A nanobody at the strand and loop face of ribosome-binding factor A

The most distinctive feature of this site is a single acidic residue, a glutamate in a loop of the target, with a threonine-rich strand on one side of the interface and a helix carrying methionine and leucine on the other. The target is ribosome-binding factor A from Spirochaetota, a protein that assists maturation of the small ribosomal subunit. The binder is a nanobody, a single antibody domain that reaches its target mainly through three loops, CDR1, CDR2 and CDR3. Structures and outcomes here are all computed: each effect is a model's estimate of the interface, and no experiment has confirmed any of them.

Target sequence: MAENIRLRRVESSIQNEIGMMILRQMIKDPRVTETMTVTRVEVSKDIAYAKVYISSLAGEHSLEEGVQALNHAAGFIQARVARQIKTKNTPKLRFFEDHSIELGVEMTRKLEELDR
Starting binder sequence: EVQLVESGGGLVQAGESLRLSCAASGSIAFALLVGWYRQPPGKQREGVAAILLQRIIIYAESVKGRFAISKANAKNTVYLQMNSLRPEDTAVYYCKVISRYKEYWGQGTQVTVSS

Folding the sequences together gives this model.
Amino acid sequence: MAENIRLRRVESSIQNEIGMMILRQMIKDPRVTETMTVTRVEVSKDIAYAKVYISSLAGEHSLEEGVQALNHAAGFIQARVARQIKTKNTPKLRFFEDHSIELGVEMTRKLEELDR
Amino acid sequence: EVQLVESGGGLVQAGESLRLSCAASGSIAFALLVGWYRQPPGKQREGVAAILLQRIIIYAESVKGRFAISKANAKNTVYLQMNSLRPEDTAVYYCKVISRYKEYWGQGTQVTVSS
């Protein structure tokens, strides 16, 4: 219970920091767009590694290209995350595609058409 | 086409609160991004808070715990509750919405926090 709460707090901090980095366009790669969203973060029990799941709309750049760009910048991102979390070690980051949002986005677009 | 109009800015003393509102002319219920940005004097516009994919809320570290973003879908309005205001929060605050791959900005509202 206490370990689970601690891991969730670290995960939330990572999600917030990376989300804000994307929103503020701090990652200088055109494949990373501000609509890319951190949907889930999974931190290992020893806080050595973090899996960061990314969703995006199909658009100017594919989700695959955006995730490749984020993984290329992982060291830069980790350094900035380190400033915000107060753990002994800052986890190494690996970015993954999250396709579970694609269905929800399709439904949202369809509902917006009906609001006409 | 969505038009955004911010309101609620003003001059306040440090420690006080303000609530910003952003009224949209169209539905924001399913917007991909709804957010607040600010431009401090002589600086570039920066993200402050956002609601992403209708459910994921993020904040700049400098405002976390003091500011709260929300939206009322029935009113097509986005809010930014700003508590414990500091002089460094002085800026023009802008509302932004991304819907259907289109980006919409409001005109901005001035917030000035005196010491």
């Amino acid at each position: 219970m206490a370990e689970n709460i601690r891991l969730r707090r670290v995960e939330s901090s990572i999600q917030n920091e990376i989300g804000m980095m994307i929103l503020r366009q701090m990652i200088k790669d055109p494949r990373v767009t501000e609509t890319m969203t951190v949907t889930r973060v999974e931190v290992s029990k020893d806080i050595a590694y973090a899996k960061v799941y990314i969703s995006s709309l199909a658009g100017e750049h594919s989700l695959e290209e955006g995730v490749q760009a984020l993984n290329h910048a992982a060291g830069f991102i980790q350094a900035r995350v380190a400033r915000q979390i107060k753990t002994k070690n800052t986890p190494k980051l690996r970015f993954f595609e999250d396709h579970s949002i694609e269905l929800g986005v399709e439904m949202t677009r369809k509902l917006e058409e009906l609001d006409r | 086409e969505v038009q955004l109009v911010e309101s609620g800015g003003g001059l306040v003393q440090a420690g006080e609160s303000l609530r910003l509102s952003c009224a949209a002319s169209g539905s924001i219920a399913f917007a991909l991004l709804v957010g607040w940005y600010r431009q401090p004097p002589g600086k570039q516009r920066e993200g402050v808070a956002a609601i992403l994919l209708q459910r994921i809320i993020i904040y700049a570290e400098s405002v976390k715990g003091r500011f709260a973003i929300s939206k009322a879908n029935a009113k097509n309005t986005v809010y930014l509750q700003m508590n414990s205001l500091r002089p460094e929060d002085t800026a023009v605050y802008y509302c932004k919405v991304i819907s259907r791959y289109k980006e919409y900005w409001g005109q901005g509202t001035q917030v000035t926090v005196s010491s």

Numbering runs sequentially along each chain and is not an antibody scheme. The glutamate is target E34, and in the starting model binder K96, in CDR3, forms a salt bridge with it. CDR2 lies across the target's strand residues T37 and T39 and its helix residues N16, G19, M20 and L23, while the framework residue E46 packs on target R24. Variants are taken in turn, each compared with the best design so far.

Consider the I to R mutation at position 56 in CDR2, made together with I to D at position 98 in CDR3. I56 packs on target T39, and I98 lightly touches target E34 and T35. Relative to the best design so far, the predicted affinity is greatly lowered, and the starting design stays in place. The model finds no settled placement for either new side chain. A likely contributor is the new acid at 98, close to the target's own acid, though this pair cannot separate the two mutations.

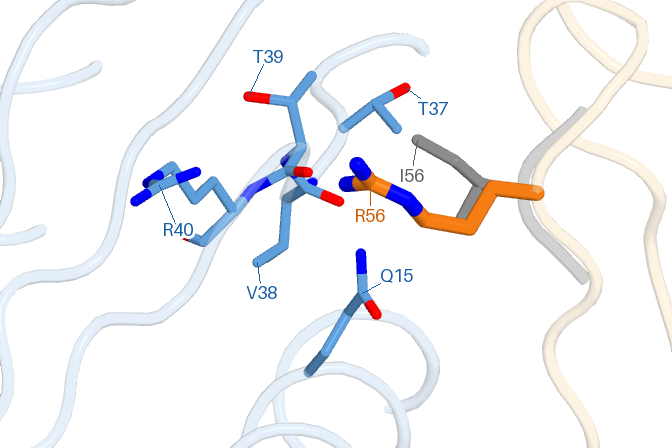
Close-up of I56R laid onto the earlier design's pose, with target Q15, T37, V38, T39 and R40. Each close-up shows one of several predicted models, with close polar atoms joined by dashes; the description keeps to bonds found in a majority of the models.

The next variant carries L to V at position 53 in CDR2, where the leucine packs on target T37 and I101. The complex between the target and the L53V variant is predicted to bind less tightly than the best design so far, which is kept. V53 holds its packing on I101 but loses T37. The shorter side chain probably covers less of the target's surface.

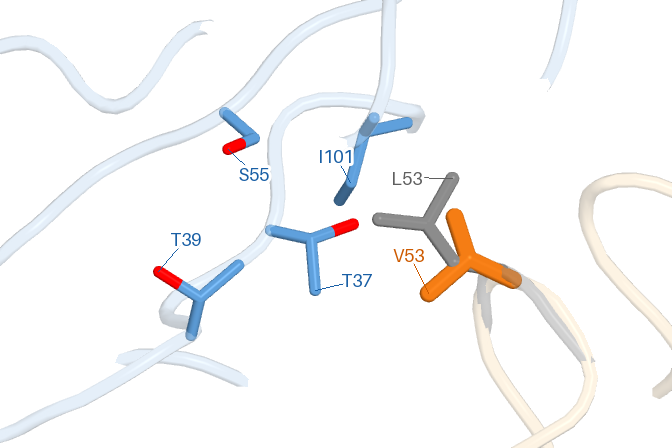
Close-up of L53V, with target T37, T39, S55 and I101.

Three mutations come together next: I to Q at position 58 in CDR2, and R to N at 100 and Y to L at 101 in CDR3. I58 packs on target N16, G19, M20 and L23; R100 makes a salt bridge and a hydrogen bond with E112; Y101 packs on L57 and A58. The combination appears strongly detrimental to predicted binding, and is not carried forward. None of the three new residues has a reliable modelled position. Placing a polar amide against M20 and L23 is a plausible cost, but the loss cannot be assigned to one mutation.

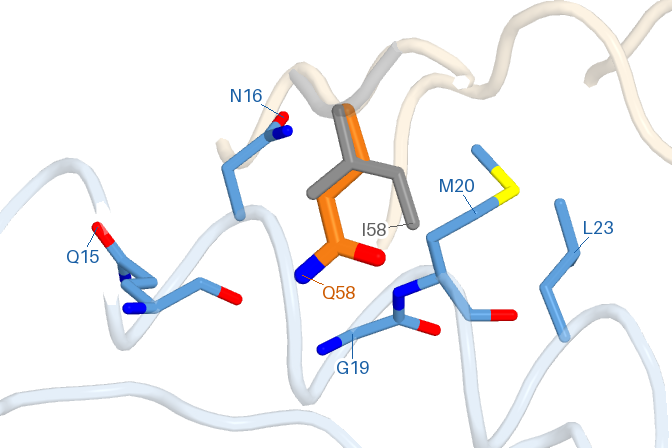
Close-up of I58Q laid onto the earlier design's pose, with target Q15, N16, G19, M20 and L23.

Next, I to D at position 98 is made alone. The isoleucine rests lightly against target E34 and T35. As a result of I98D, predicted affinity decreases sharply, and the starting design remains the best so far. The model again gives no dependable placement for D98. Because this mutation stands alone, the loss belongs to it, and repulsion between two acids, D98 and target E34, is the likely reason.

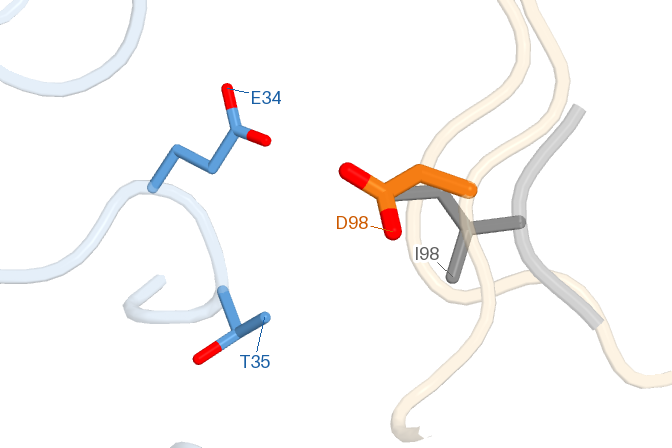
Close-up of I98D, with target E34 and T35.

Consider L to A at position 52 and L to S at 53, both in CDR2, with E to V at 103 in CDR3. L52 packs on target T37, L53 on T37 and I101, and E103 places a negative charge near E34. Relative to the best design so far, predicted affinity is lowered, and the variant is set aside. A52 keeps T37 and S53 keeps only I101, while V103 has slight contact with E34. Nearby, I58 loses N16 and Y101 loses A58. Smaller side chains at 52 and 53 may leave less hydrophobic contact, which the relief of like charge at 103 does not offset.

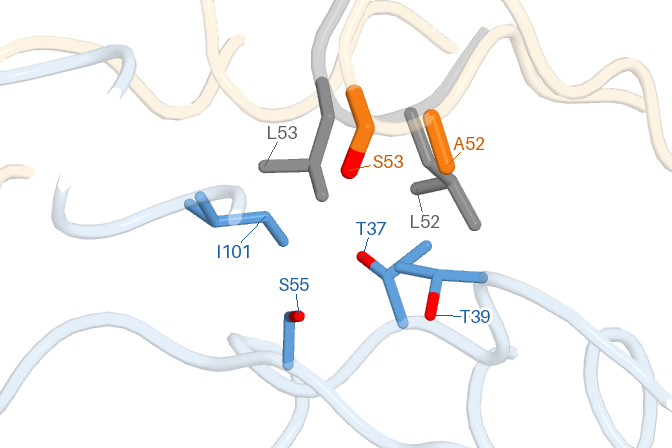
Close-up of L52A and L53S, with target T37, T39, S55 and I101.

Another variant pairs L to F at position 52 with R to Q at 55, both in CDR2. L52 packs on target T37, and R55 lightly touches I101. The complex of the target with this variant is predicted to bind far less tightly than the best design so far, which is retained. F52 still packs on T37, Q55 makes no lasting contact, and neighboring L53 loses T37. The bulkier ring may crowd L53, but the part played by R55Q is unresolved.

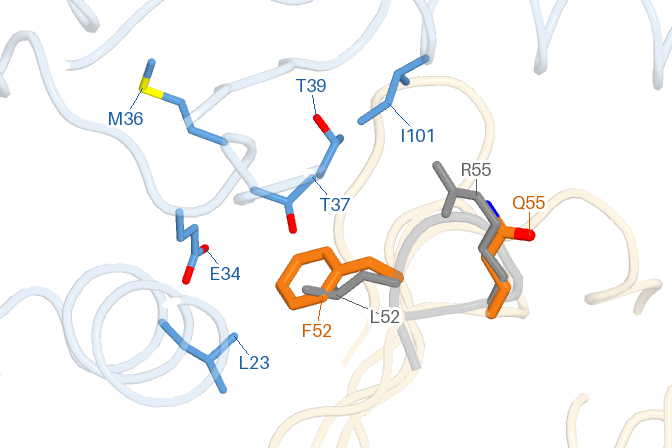
Close-up of L52F and R55Q, with target L23, E34, M36, T37, T39 and I101.

Three CDR2 mutations follow: I to W at position 56, I to R at 57 and Y to I at 59. I56 packs on target T39, I57 only grazes N16, and Y59 makes a hydrogen bond to N16 through its backbone. Together they appear beneficial to predicted binding, and all three are carried forward. W56 packs on T37, T39 and I101; R57 lightly touches Q15 and N16; I59 keeps the backbone bond. L33 gains packing on E34, while I58 loses N16 and R100 loses its packing and salt bridge with E112. The broad aromatic surface of W56 may help, though the three mutations share the credit.

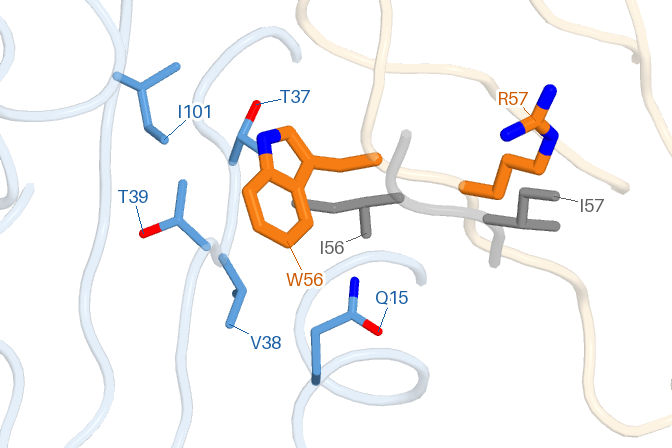
Close-up of I56W and I57R, with target Q15, T37, V38, T39 and I101.

The next variant changes I to Y at position 59, restoring the starting residue while W56 and R57 remain. I59 bonds to target N16 through its backbone. As a result of I59Y, predicted affinity decreases greatly, so I59 is kept. Y59 makes the same backbone bond, and the listed contacts do not explain the size of the loss. They do show that the difference lies somewhere other than in that bond.

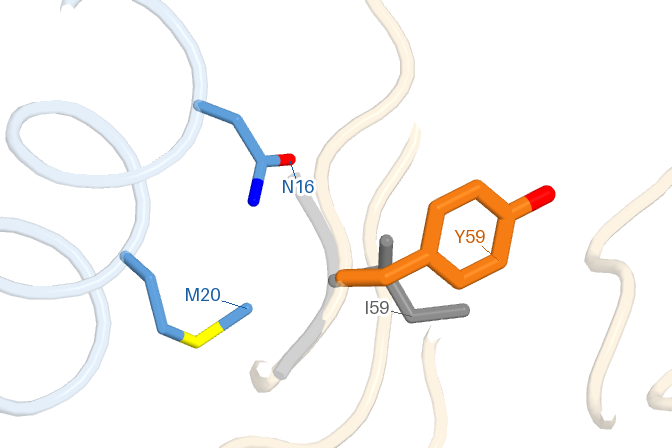
Close-up of I59Y, with target N16 and M20.

Consider L to I at position 52 with I to T at 59. In the current design L52 packs on target T35 and T37, and I59 holds its backbone bond to N16. Relative to the best design so far, predicted affinity is greatly lowered, and neither mutation is kept. The model settles on no position for either residue. T59 is more polar than isoleucine, which may matter, but the two effects are not separated.

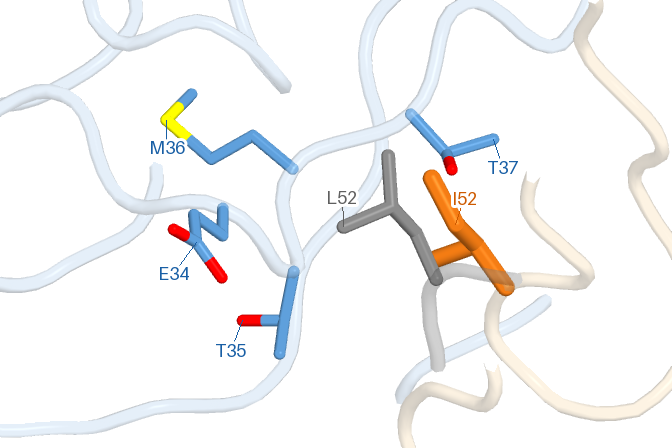
Close-up of L52I, with target E34, T35, M36 and T37.

The next mutation is L to V at position 32 in CDR1, where the leucine packs on target T35 and L57. The complex between the target and the L32V variant is predicted to bind more tightly than the best design so far, and V32 is carried forward. V32 packs on the same two residues, and L53 gives up a contact with L57. These contacts do not account for the gain; they show only that the smaller hydrophobic side chain is enough to hold T35 and L57.

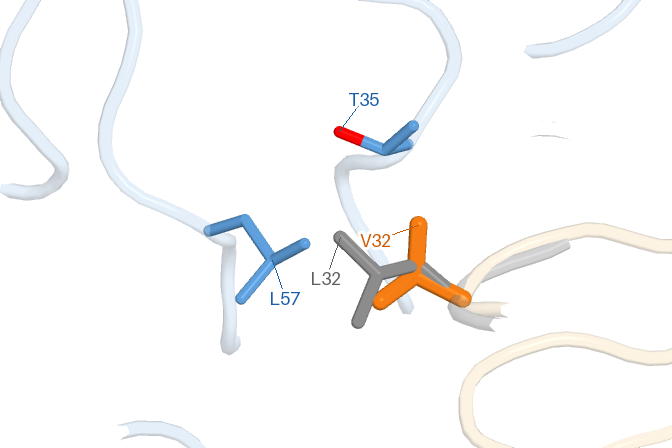
Close-up of L32V, the old binder laid onto the new pose, with target T35 and L57.

Two CDR2 mutations come next, L to Y at position 52 and I to D at 59. L52 packs on target T37, and I59 has its backbone bond to N16. The pair appears detrimental to predicted binding, and is dropped. Y52 gains a hydrogen bond to the backbone of E34 and packs on T35 and T37, while D59 keeps the bond to N16. L53 gains L57 and I58 gains N16, but L53 and W56 both lose T37. That lost packing may outweigh the new hydrogen bond, with the share of each mutation unknown.

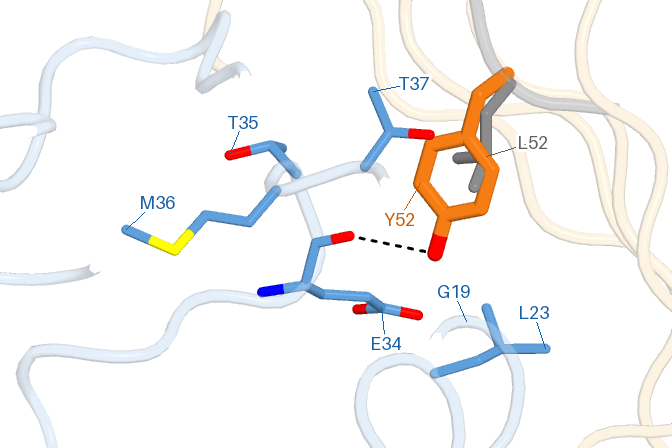
Close-up of L52Y, with target G19, L23, E34, T35, M36 and T37.

In CDR3, Y to G at position 101 is combined with E to R at 103. Y101 packs on target R109, and E103 sits near E34 with the same charge. As a result of the two mutations, predicted affinity increases, and both are carried forward. G101 makes no lasting contact, R103 forms a salt bridge with E34, and L33 loses its packing there. Replacing repulsion with attraction at E34 is the likely benefit, although Y101G is not tested apart from it.

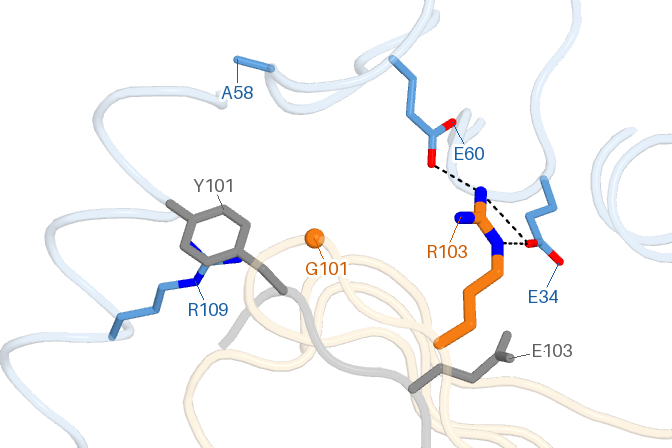
Close-up of Y101G and E103R, with target E34, A58, E60 and R109.

Consider F to L at position 30 in CDR1, where the phenylalanine has no lasting contact with the target in the current design. Relative to the best design so far, predicted affinity is neither raised nor lowered, and F30 stays. L30 packs on target T108, L111 and E112. The added contacts bring no predicted gain, which suggests that this patch contributes little.

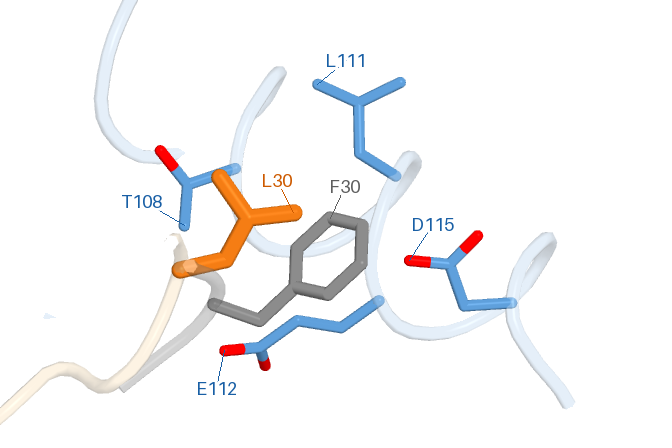
Close-up of F30L, the old binder laid onto the new pose, with target T108, L111, E112 and D115.

The same position is then changed from F to S, again starting from a residue without steady target contact. The complex between the target and the F30S variant is predicted to bind about as tightly as the best design so far, which is left unchanged. S30 also makes no lasting contact. A small polar residue is probably tolerated because little at the interface depends on this side chain.

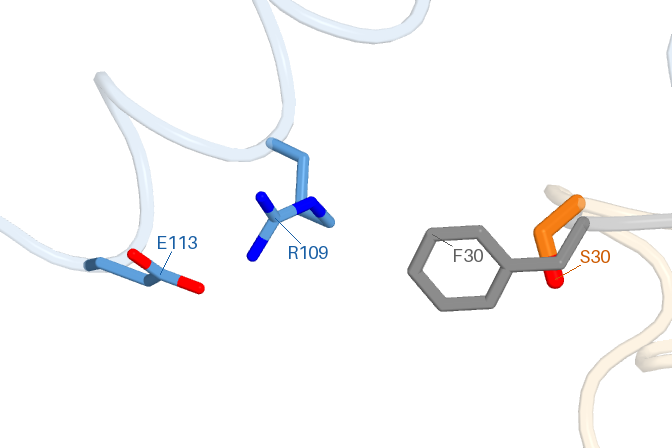
Close-up of F30S, with target R109 and E113.

The next variant joins W to K at position 56 in CDR2 with K to I at 96 in CDR3. W56 packs on target T37, T39 and I101 and has a hydrogen bond to the backbone of T39; K96 forms a salt bridge with E34. The pair appears strongly detrimental to predicted binding, and is rejected. The binder takes a different pose, in which K56 packs on L57 and I96 on M107. Loss of the positive charge that answers E34 may contribute, as may loss of the aromatic ring.

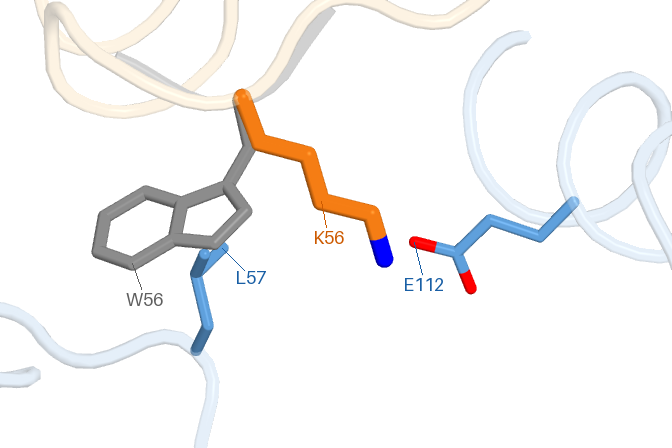
Close-up of W56K, the old binder laid onto the new pose, with target L57 and E112.

Now R to K is made at position 57 in CDR2, where the arginine lightly touches target Q15 and N16. As a result of R57K, predicted affinity holds, and R57 is retained. K57 has the same slight contacts. Both side chains are positively charged, which probably makes them interchangeable here.

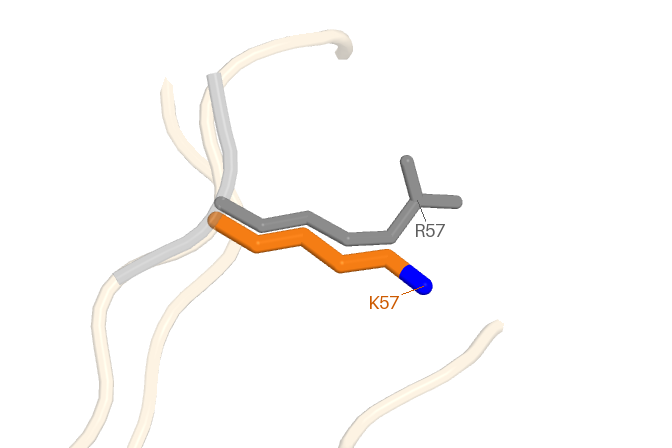
Close-up of R57K, with no target residue close enough to be drawn.

Consider W to P at position 56, R to K at 57 and I to V at 58. W56 packs on target T37, T39 and I101 and bonds to the backbone of T39; R57 grazes Q15 and N16; I58 packs on G19, M20 and L23. Relative to the best design so far, predicted affinity is greatly lowered, and nothing is carried forward. P56 only brushes Q15, K57 only N16, and V58 loses L23. Elsewhere, E46 loses a salt bridge with R24, L52 and L53 lose T37, and new contacts form at D115, T108 and L57. Since R57K alone is neutral, the loss probably lies with W56P, I58V or both.

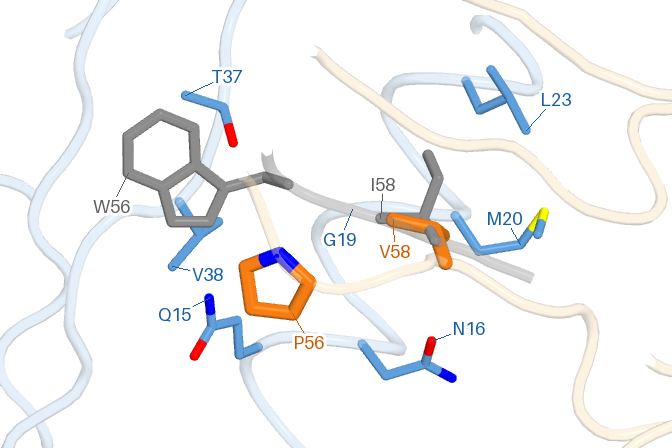
Close-up of W56P and I58V, with target Q15, N16, G19, M20, L23, T37 and V38.

The last variant combines S to E at position 27 and A to S at 29, both in CDR1, with I to D at 58 in CDR2. S27 and A29 have no steady target contact, while I58 packs on G19, M20 and L23. The complex of the target with this variant is predicted to bind far less tightly than the best design so far, which therefore stands. The pose shifts: E27 lightly touches S12, S29 touches nothing lasting, and D58 only grazes T108. A charged side chain is poorly suited to M20 and L23, a likely reason, though the mutations are not separated.

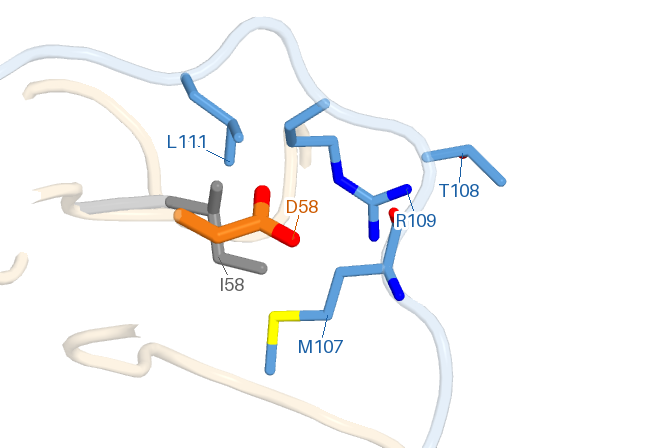
Close-up of I58D, the old binder laid onto the new pose, with target M107, T108, R109 and L111.

The overall best is thus the design with V32, W56, R57, I59, G101 and R103, predicted to bind far more tightly than the starting one.

Final binder sequence: EVQLVESGGGLVQAGESLRLSCAASGSIAFAVLVGWYRQPPGKQREGVAAILLQRWRIIAESVKGRFAISKANAKNTVYLQMNSLRPEDTAVYYCKVISRGKRYWGQGTQVTVSS

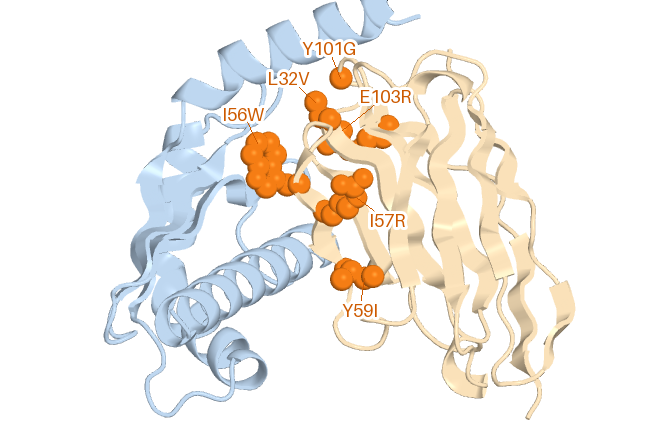
The whole final complex, target pale blue and binder pale orange, with the side chains that differ from the start as orange spheres.

What this target wants, as far as the predictions go, is a greasy CDR2 and a positively charged CDR3. At position 58 they favor isoleucine against target G19, M20 and L23; glutamine, valine and aspartate all appear in losing combinations. Leucine is favored at 53, where valine alone costs affinity, and at 52, where alanine, phenylalanine, isoleucine and tyrosine each lose in company with other mutations. Tryptophan at 56 covers T37, T39 and I101, and arginine, lysine and proline there all occur in losing variants, though never alone. Isoleucine is clearly preferred to tyrosine at 59, for reasons the contacts leave open, and valine to leucine at 32.

Around target E34, the predictions favor basic residues at 96 and 103, with the caveat that neither is tested alone, and an uncharged, hydrophobic residue at 98, where an acid alone is very costly. Positions 30 and 57 tolerate the changes tried singly. The framework contacts, including E46 with target R24, are never mutated, so their worth is untested. The main things to avoid are acids facing E34, polar or charged side chains against M20 and L23, and trimming the leucines that cover T37.